A minibinder against deoxyuridine 5'-triphosphate nucleotidohydrolase

The target was deoxyuridine 5'-triphosphate nucleotidohydrolase from Pseudomonadota.

Target sequence: MKLDLKILDARMRDYLPKYATTGSAGLDLRACLDAPVTLKPGDTALVPTGLAIHLADPGYAALILPRSGLGHKHGIVLGNLVGLIDSDYQGELMISTWNRGQTEFVLNPFERLAQLVIVPVVQATFNIVGDFAQSDRGAGGFGSTGRH

Starting binder sequence: GLRPEEVDALSLDELLAEVRRLLEEEERLGISGEFSFFTQLRRLLQYFGAGASPDSTQEEVAAAAERYFADNESMGKQLLQQFLARRDRRRAQ

Predicted complex (target, then binder):
């Protein structure tokens, strides 16, 4: 799909998000910082990306997700766990960055920090029911062999 | 004015007063657009589900920020610090 991108900080022209391979699901998001930020164990920092997107189509959302290497090796994850980007959101992509690790982590300007994944979504309406239709897998538990 | 490095020392009341002061100053001076404090604050609150929408007024954004930053003081300080630092950088260029 073609995605509208606004560059909010001119320095990001050299660091535009890319898919690493043809099979990658996520675009790398980078920290748009003026100087290194040190995260002590337990700290959360609100890290700007210098970029905004506009999905416009309510059939899609974007997710900001941690990078597996940072999360596993360094304990660097997201303070909001997953950043959900609504289709009508036009503001800067912000990365709530949480150091759940046991050592300090230094975040340098323009380093890869998170990833952005575009996903199809649907909005639900409710049909309020008194009961669910029975299915083969309903609430049967140990199967339908007729025990008891 | 308040410098970015001074933000961490603010009390919650001082933080909220500075947020209100910036919003009122922008309204009085007719400052608007992508990099205005109002626009950046509204969009942040919208992103975190804190009661702002694209149509929120200055009063609604100020009230929502007050409620949200009362429980999220560090985020309020980080937003203010980032806004001031970016404004200073734009003025130096």
């Amino acid at each position: 799909m073609k995605l509208d991108l606004k560059i909010l900080d001119a320095r990001m022209r050299d660091y535009l998000p890319k898919y690493a391979t043809t099979g990658s699901a996520g675009l790398d998001l980078r920290a748009c910082l003026d100087a290194p930020v040190t995260l002590k164990p337990g700290d959360t920092a609100l890290v700007p990306t210098g970029l905004a997107i506009h999905l416009a189509d309510p059939g899609y959302a974007a997710l900001i997700l941690p990078r597996s290497g940072l999360g596993h090796k360094h304990g660097i994850v997201l303070g909001n766990l997953v950043g959900l980007i609504d289709s009508d959101y036009q503001g800067e992509l912000m990365i709530s960055t949480w150091n759940r690790g046991q050592t300090e982590f230094v975040l340098n300007p323009f380093e890869r920090l998170a990833q952005l994944v575009i996903v199809p979504v649907v909005q639900a309406t409710f049909n309020i029911v008194g009961d669910f239709a029975q299915s083969d897998r309903g609430a049967g538990g140990f199967g339908s062999t007729g025990r008891h | 004015g308040l410098r970015p490095e001074e933000v961490d020392a603010l009390s919650l009341d001082e933080l909220l007063a500075e947020v209100r002061r910036l919003l009122e100053e922008e309204e009085r001076l007719g400052i608007s657009g992508e990099f205005s404090f109002f626009t950046q604050l509204r969009r942040l609150l919208q992103y975190f589900g804190a009661g702002a929408s694209p149509d929120s007024t200055q009063e609604e954004v100020a009230a929502a920020a007050e409620r949200y930053f009362a429980d999220n003081e560090s985020m309020g300080k980080q937003l203010l610090q980032q806004f001031l630092a970016r404004r200073d950088r734009r003025r130096a260029q």

All structures and binding effects described here were computed, and none was measured.

The first variant, Q78L in helix 5 of the binder, was inferior to the starting design by the score. The glutamine had hydrogen-bonded to the backbone of target T44 and L46 while resting against A45 and L46. Leucine has no amide to make such bonds, which may explain why this variant could not be placed reliably on the target. The starting design remained the current lead.

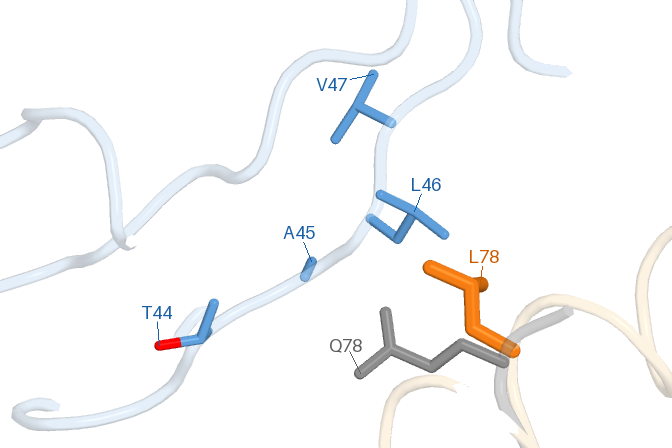
Q78L overlaid on the earlier design's pose, with the old side chain in gray, the new one in orange and target T44, A45, L46 and V47 in blue. Only one of the repeated predictions is pictured each time, with dashes for its possible hydrogen bonds; a bond that most other predictions lack is treated as absent in the text.

Q78Y, at the same position, was predicted to destabilize the complex, and no dependable binding mode emerged. Tyrosine can form hydrogen bonds, but its hydroxyl sits at the end of a rigid ring and probably could not meet the target backbone as the amide had.

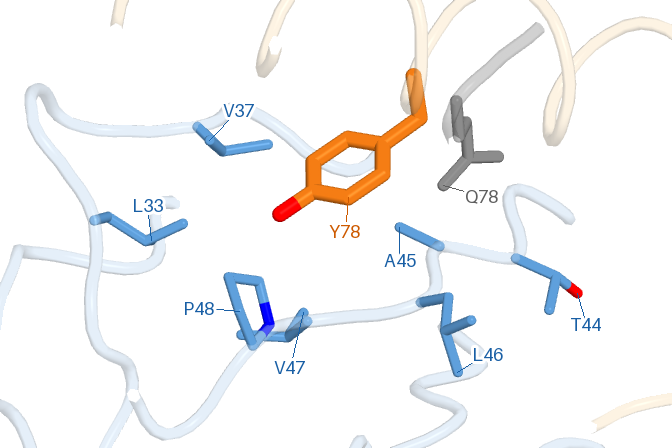
Q78Y with nearby target residues, including T44, A45, L46 and P48.

The loop replacement E34Q was expected to give a weaker binder. The glutamate had formed a salt bridge with target K6 and lain against L8, whereas the variant's placement was uncertain. Because glutamine keeps nearly the same shape without the charge, the lost ion pair was the likely cause.

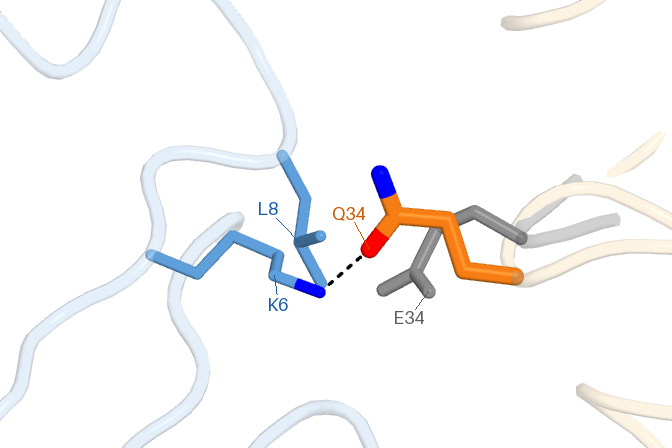
E34Q beside target K6 and L8.

Q46G, in helix 3, left the score about level and was not adopted. The glutamine had only grazed target Y89, and glycine made no lasting contact. Elsewhere, binder E34 and L44 gained packing against target K6 and M94, respectively, while binder R86 lost its packing against target P48. The side chain at this position appeared to contribute little.

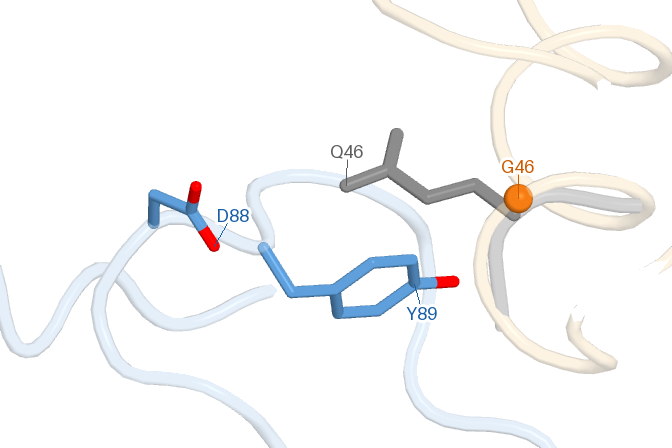
Q46G near target D88 and Y89.

Y47F, also in helix 3, was inferior by the score. The tyrosine had packed against target I85 and Y89, and removing its hydroxyl left the binder without a well-defined pose. Since that hydroxyl had shown no hydrogen bond to the target in the current lead, the contacts did not explain the loss.

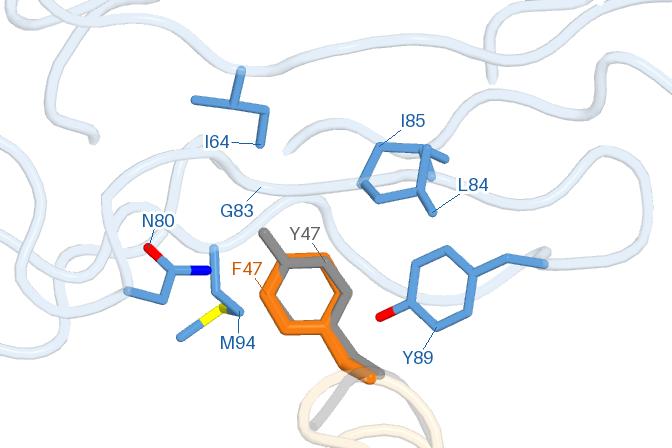
Y47F among target residues including N80, I85, Y89 and M94.

Q82I, in helix 5, was predicted to stabilize the complex. The glutamine had hydrogen-bonded to the backbone of target L46 and touched P48. Isoleucine gave up the bond and packed against both residues, suggesting that covering this nonpolar patch was worth more than the polar contact. This variant became the current lead.

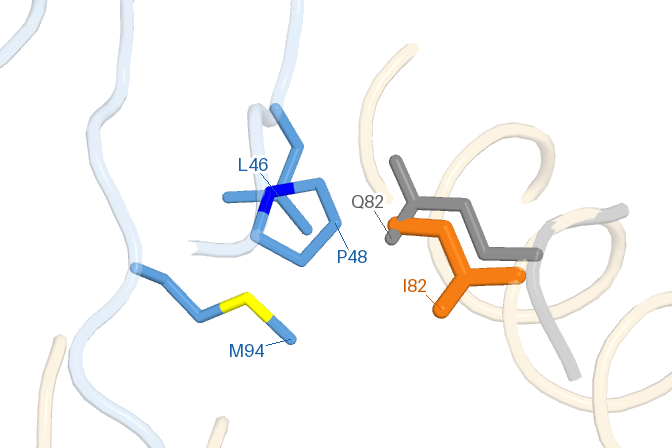
Q82I with target L46, P48 and M94.

R86E, a turn further along helix 5, was expected to make a much weaker binder and was set aside. The arginine had formed a salt bridge with target E92, and after the charge reversal no reliable complex was obtained. Setting one carboxylate opposite another probably turned an attraction into a repulsion.

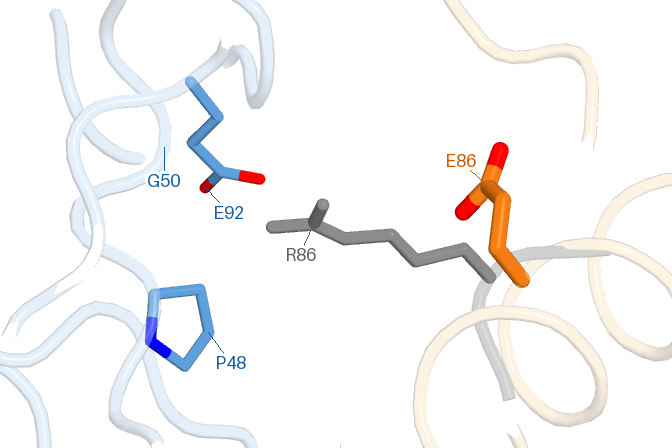
R86E overlaid on the earlier design's pose, with target P48, G50 and E92.

Y47Q, in helix 3, was far superior by the score. In the current lead the tyrosine had lain against target G83, I85 and Y89. Glutamine kept the contacts with I85 and Y89, added packing against M94 and hydrogen-bonded to the M94 backbone. Its slender, flexible side chain apparently brought an amide to a backbone group that the ring had left unengaged. Nearby, binder Q46 settled against target Y89, and binder R43 lost contact with target Q90. The variant, carrying both Q82I and Y47Q, became the current lead.

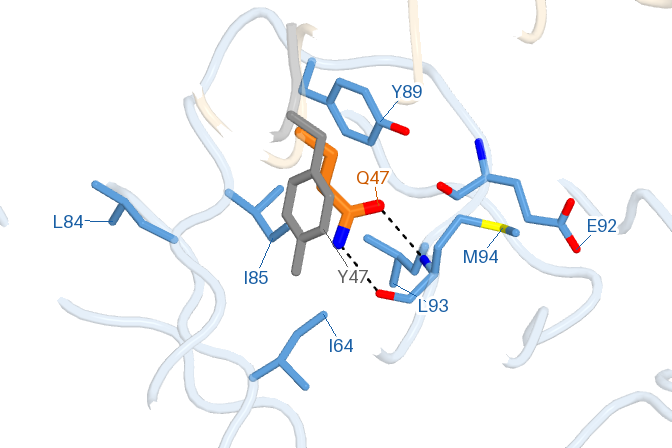
Y47Q surrounded by target residues including I85, Y89, L93 and M94.

R43N, one turn earlier in that helix, was expected to yield a stronger binder. The arginine had been packing only against target G91. Asparagine touched both G91 and Y89, and its own backbone formed a hydrogen bond to Y89. The shorter side chain may have let the binder's main chain approach this target loop more closely. R43N joined the two earlier replacements in the current lead.

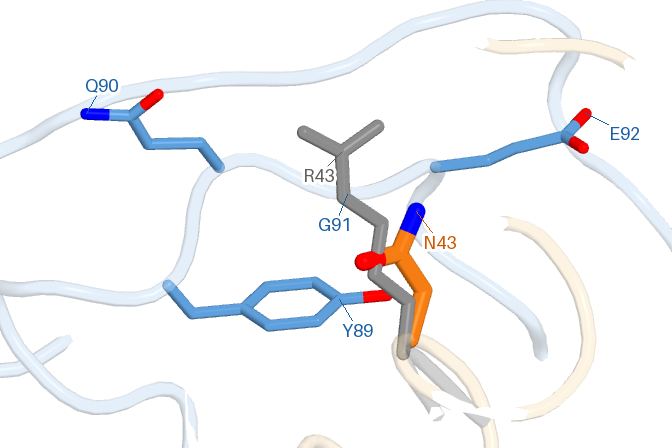
R43N alongside target Y89, Q90, G91 and E92.

Q47V was predicted to destabilize the complex severely. Valine retained contact with target Y89 but lost I85 and M94, including the backbone hydrogen bond. Binder N43 also lost its bond to target Y89, and new packing of binder M75 against target L46 did not compensate. A short, branched, nonpolar side chain seemed to lack both the reach and the chemistry for this site, and Q47 stayed.

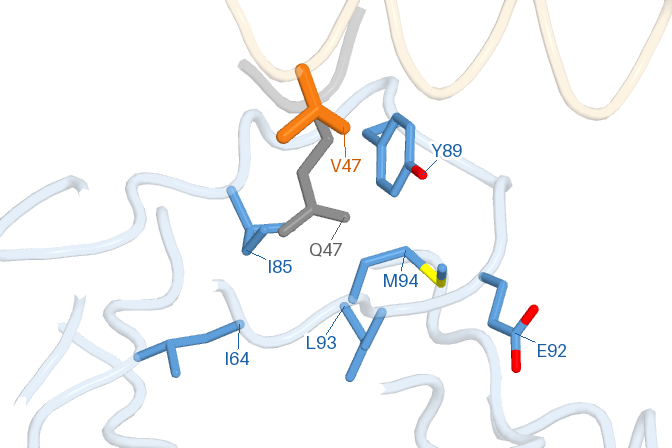
Q47V with target residues including I85, Y89 and M94.

R89N, in helix 5, was about equal to the current lead by the score and was not carried forward. The arginine's salt bridge with target D34 became a hydrogen bond from asparagine to the same residue. A neutral polar partner therefore seemed sufficient for this aspartate.

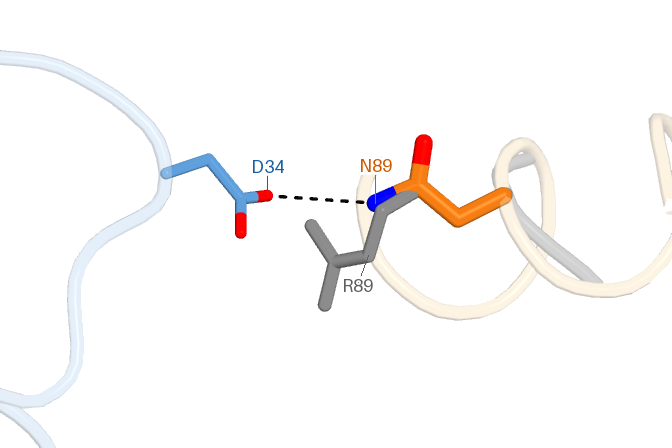
R89N opposite target D34.

N43D had no appreciable effect on predicted binding. Aspartate reproduced the packing against target Y89 and G91 and the hydrogen bond from the binder backbone to Y89. The two residues are close in size but differ in charge, so compactness was probably what mattered here. The current lead kept its asparagine.

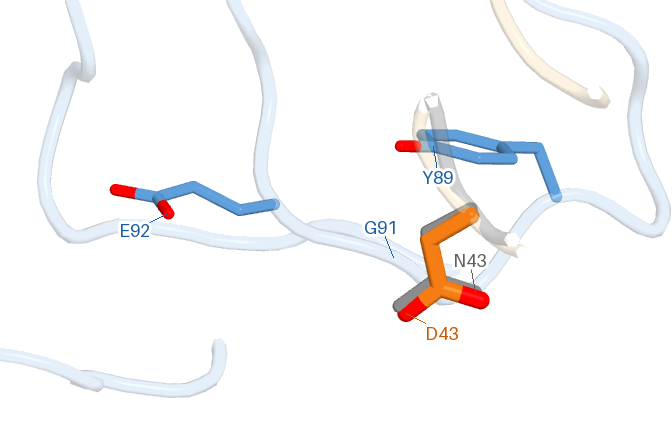
N43D next to target Y89, G91 and E92.

Q78L, now made in the current lead, was far inferior by the score. Leucine still lay against target A45 and L46, but the hydrogen bonds to the backbone of T44 and L46 were gone. Binder I82 also lost contact with target P48, and binder N43 lost its bond to target Y89. These changes in both helices suggested that the glutamine's hydrogen bonds helped seat the whole binder.

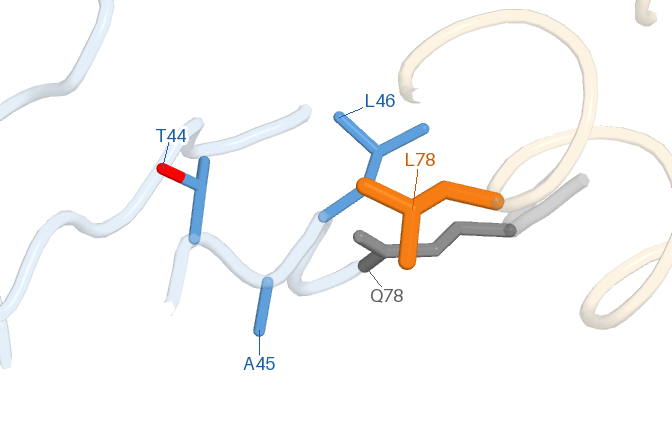
Q78L beside target T44, A45 and L46.

F48Y, in helix 3, left the predicted stability essentially unchanged, and F48 was retained. The phenylalanine had packed against target L46, N80 and S96. Tyrosine kept the latter two contacts, lost L46 and hydrogen-bonded to the backbone of M94 and S96. The new bonds may only have offset the lost packing and the cost of stripping water from the hydroxyl.

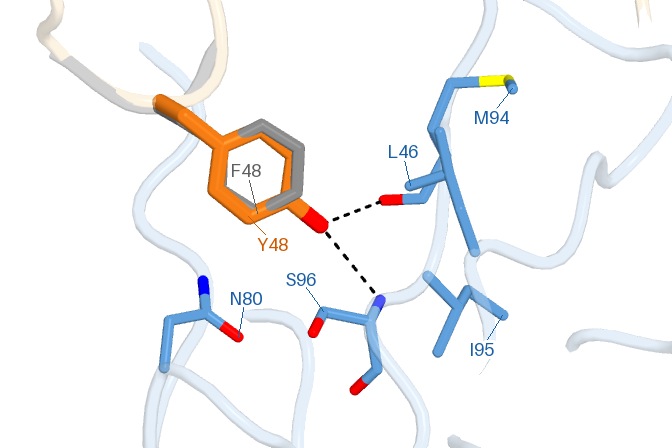
F48Y with target L46, N80, M94, I95 and S96.

I82M was expected to bind about as well as the current lead and did not displace it. Methionine covered target L46 and P48, as isoleucine had, and also reached M94. Binder Q47 gained a hydrogen bond to target Y89, and binder F48 gained contact with target M94. The extra contacts brought no clear benefit, perhaps because a flexible methionine costs more to hold in place.

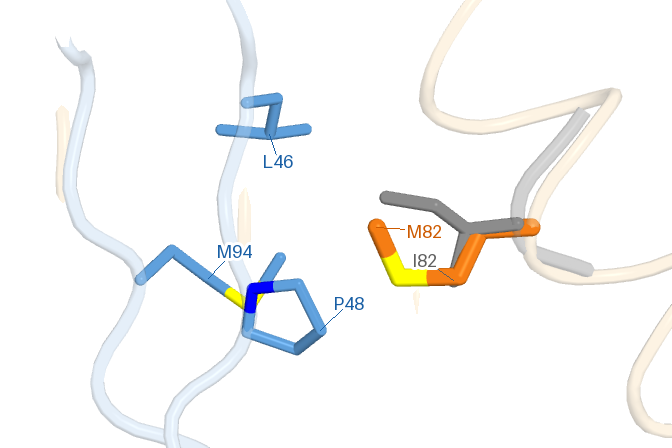
I82M near target L46, P48 and M94.

Q47Y, which restored the starting residue, was predicted to weaken binding. The tyrosine packed against target G83, I85 and Y89 and hydrogen-bonded to N80, but it no longer engaged M94, and binder N43 lost its backbone bond to target Y89. As with valine, the two losses came together, suggesting that Q47 helped position its neighbor on helix 3. The glutamine was kept.

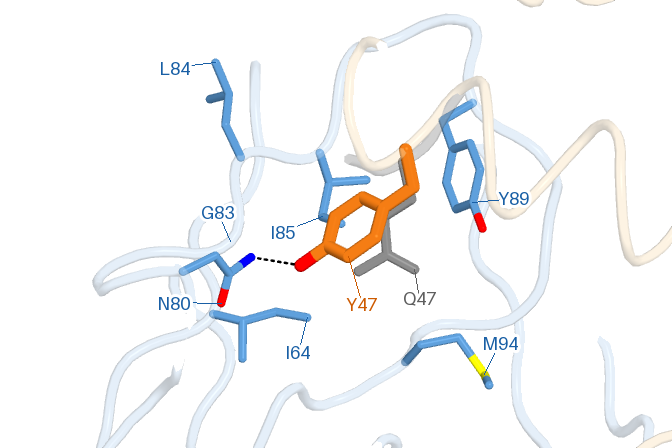
Q47Y among target residues including N80, G83, I85, Y89 and M94.

S32T, in a binder loop, made little difference to the score and was not adopted. Neither serine nor threonine held a persistent contact with the target, so the added methyl group presumably had nothing to act on.

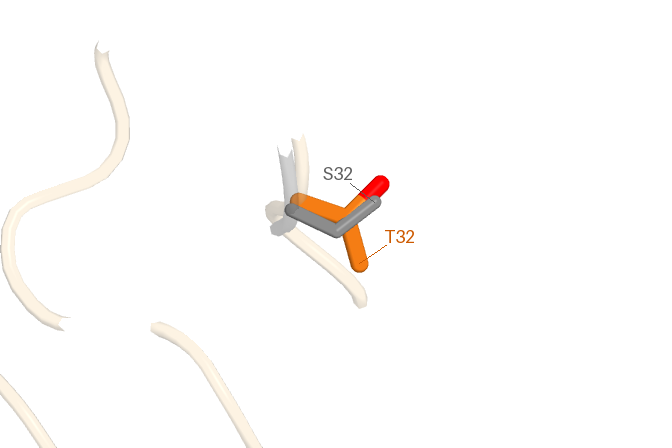
S32T, with no target residue close enough to be drawn.

F48L was inferior to the current lead by the score. Where the aromatic ring had spanned target L46, N80 and S96, leucine merely brushed N80, although binder M75 gained contact with target L46. Given that tyrosine had been tolerated, the site seemed to need the breadth of a ring more than hydrophobicity alone.

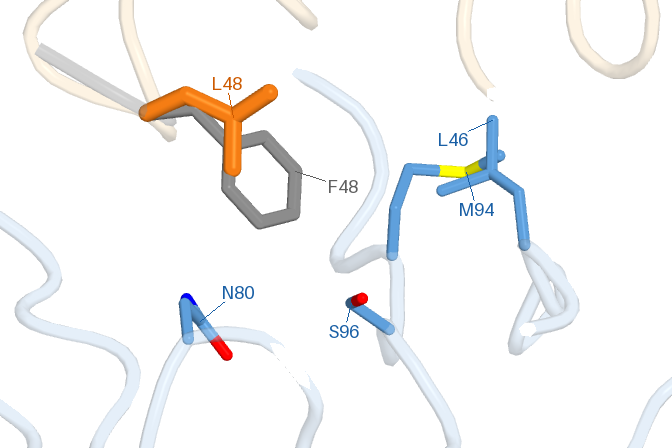
F48L with target L46, N80, M94 and S96.

The best design overall carried R43N, Y47Q and Q82I. It was far superior to the starting design by the score, and its interface was predicted with confidence.

Final binder sequence: GLRPEEVDALSLDELLAEVRRLLEEEERLGISGEFSFFTQLRNLLQQFGAGASPDSTQEEVAAAAERYFADNESMGKQLLQIFLARRDRRRAQ

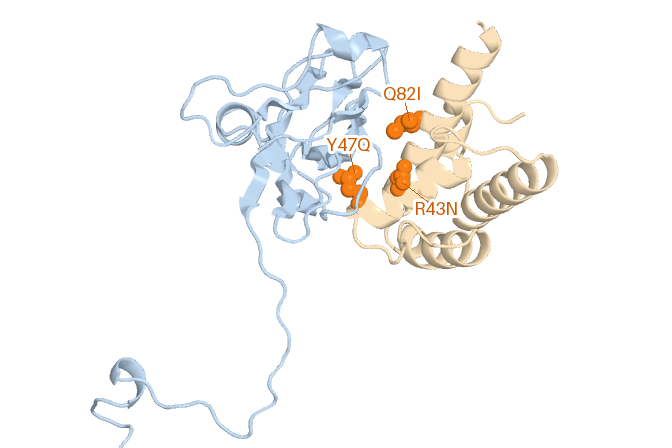
The whole final complex, with the target in pale blue, the binder in pale orange and the side chains changed by R43N, Y47Q and Q82I as orange spheres.

The predictions favored a binder anchored to the target's backbone by two glutamines, with Q47 in helix 3 bonding to target M94 and Q78 in helix 5 bonding to target T44 and L46. Around these, they favored a compact asparagine or aspartate at binder position 43, against target Y89 and G91, and an aromatic ring at position 48, against target N80 and S96. Binder position 82 did best with a nonpolar isoleucine or methionine over target L46 and P48. Complementary charge was preferred at binder E34, facing target K6, and at binder R86, facing target E92, whereas binder positions 32, 46 and 89 tolerated the one replacement tried at each. By the same predictions, the changes to avoid were exchanging either anchoring glutamine for an aliphatic or aromatic residue, removing the ring at position 48, neutralizing E34 and reversing the charge of R86.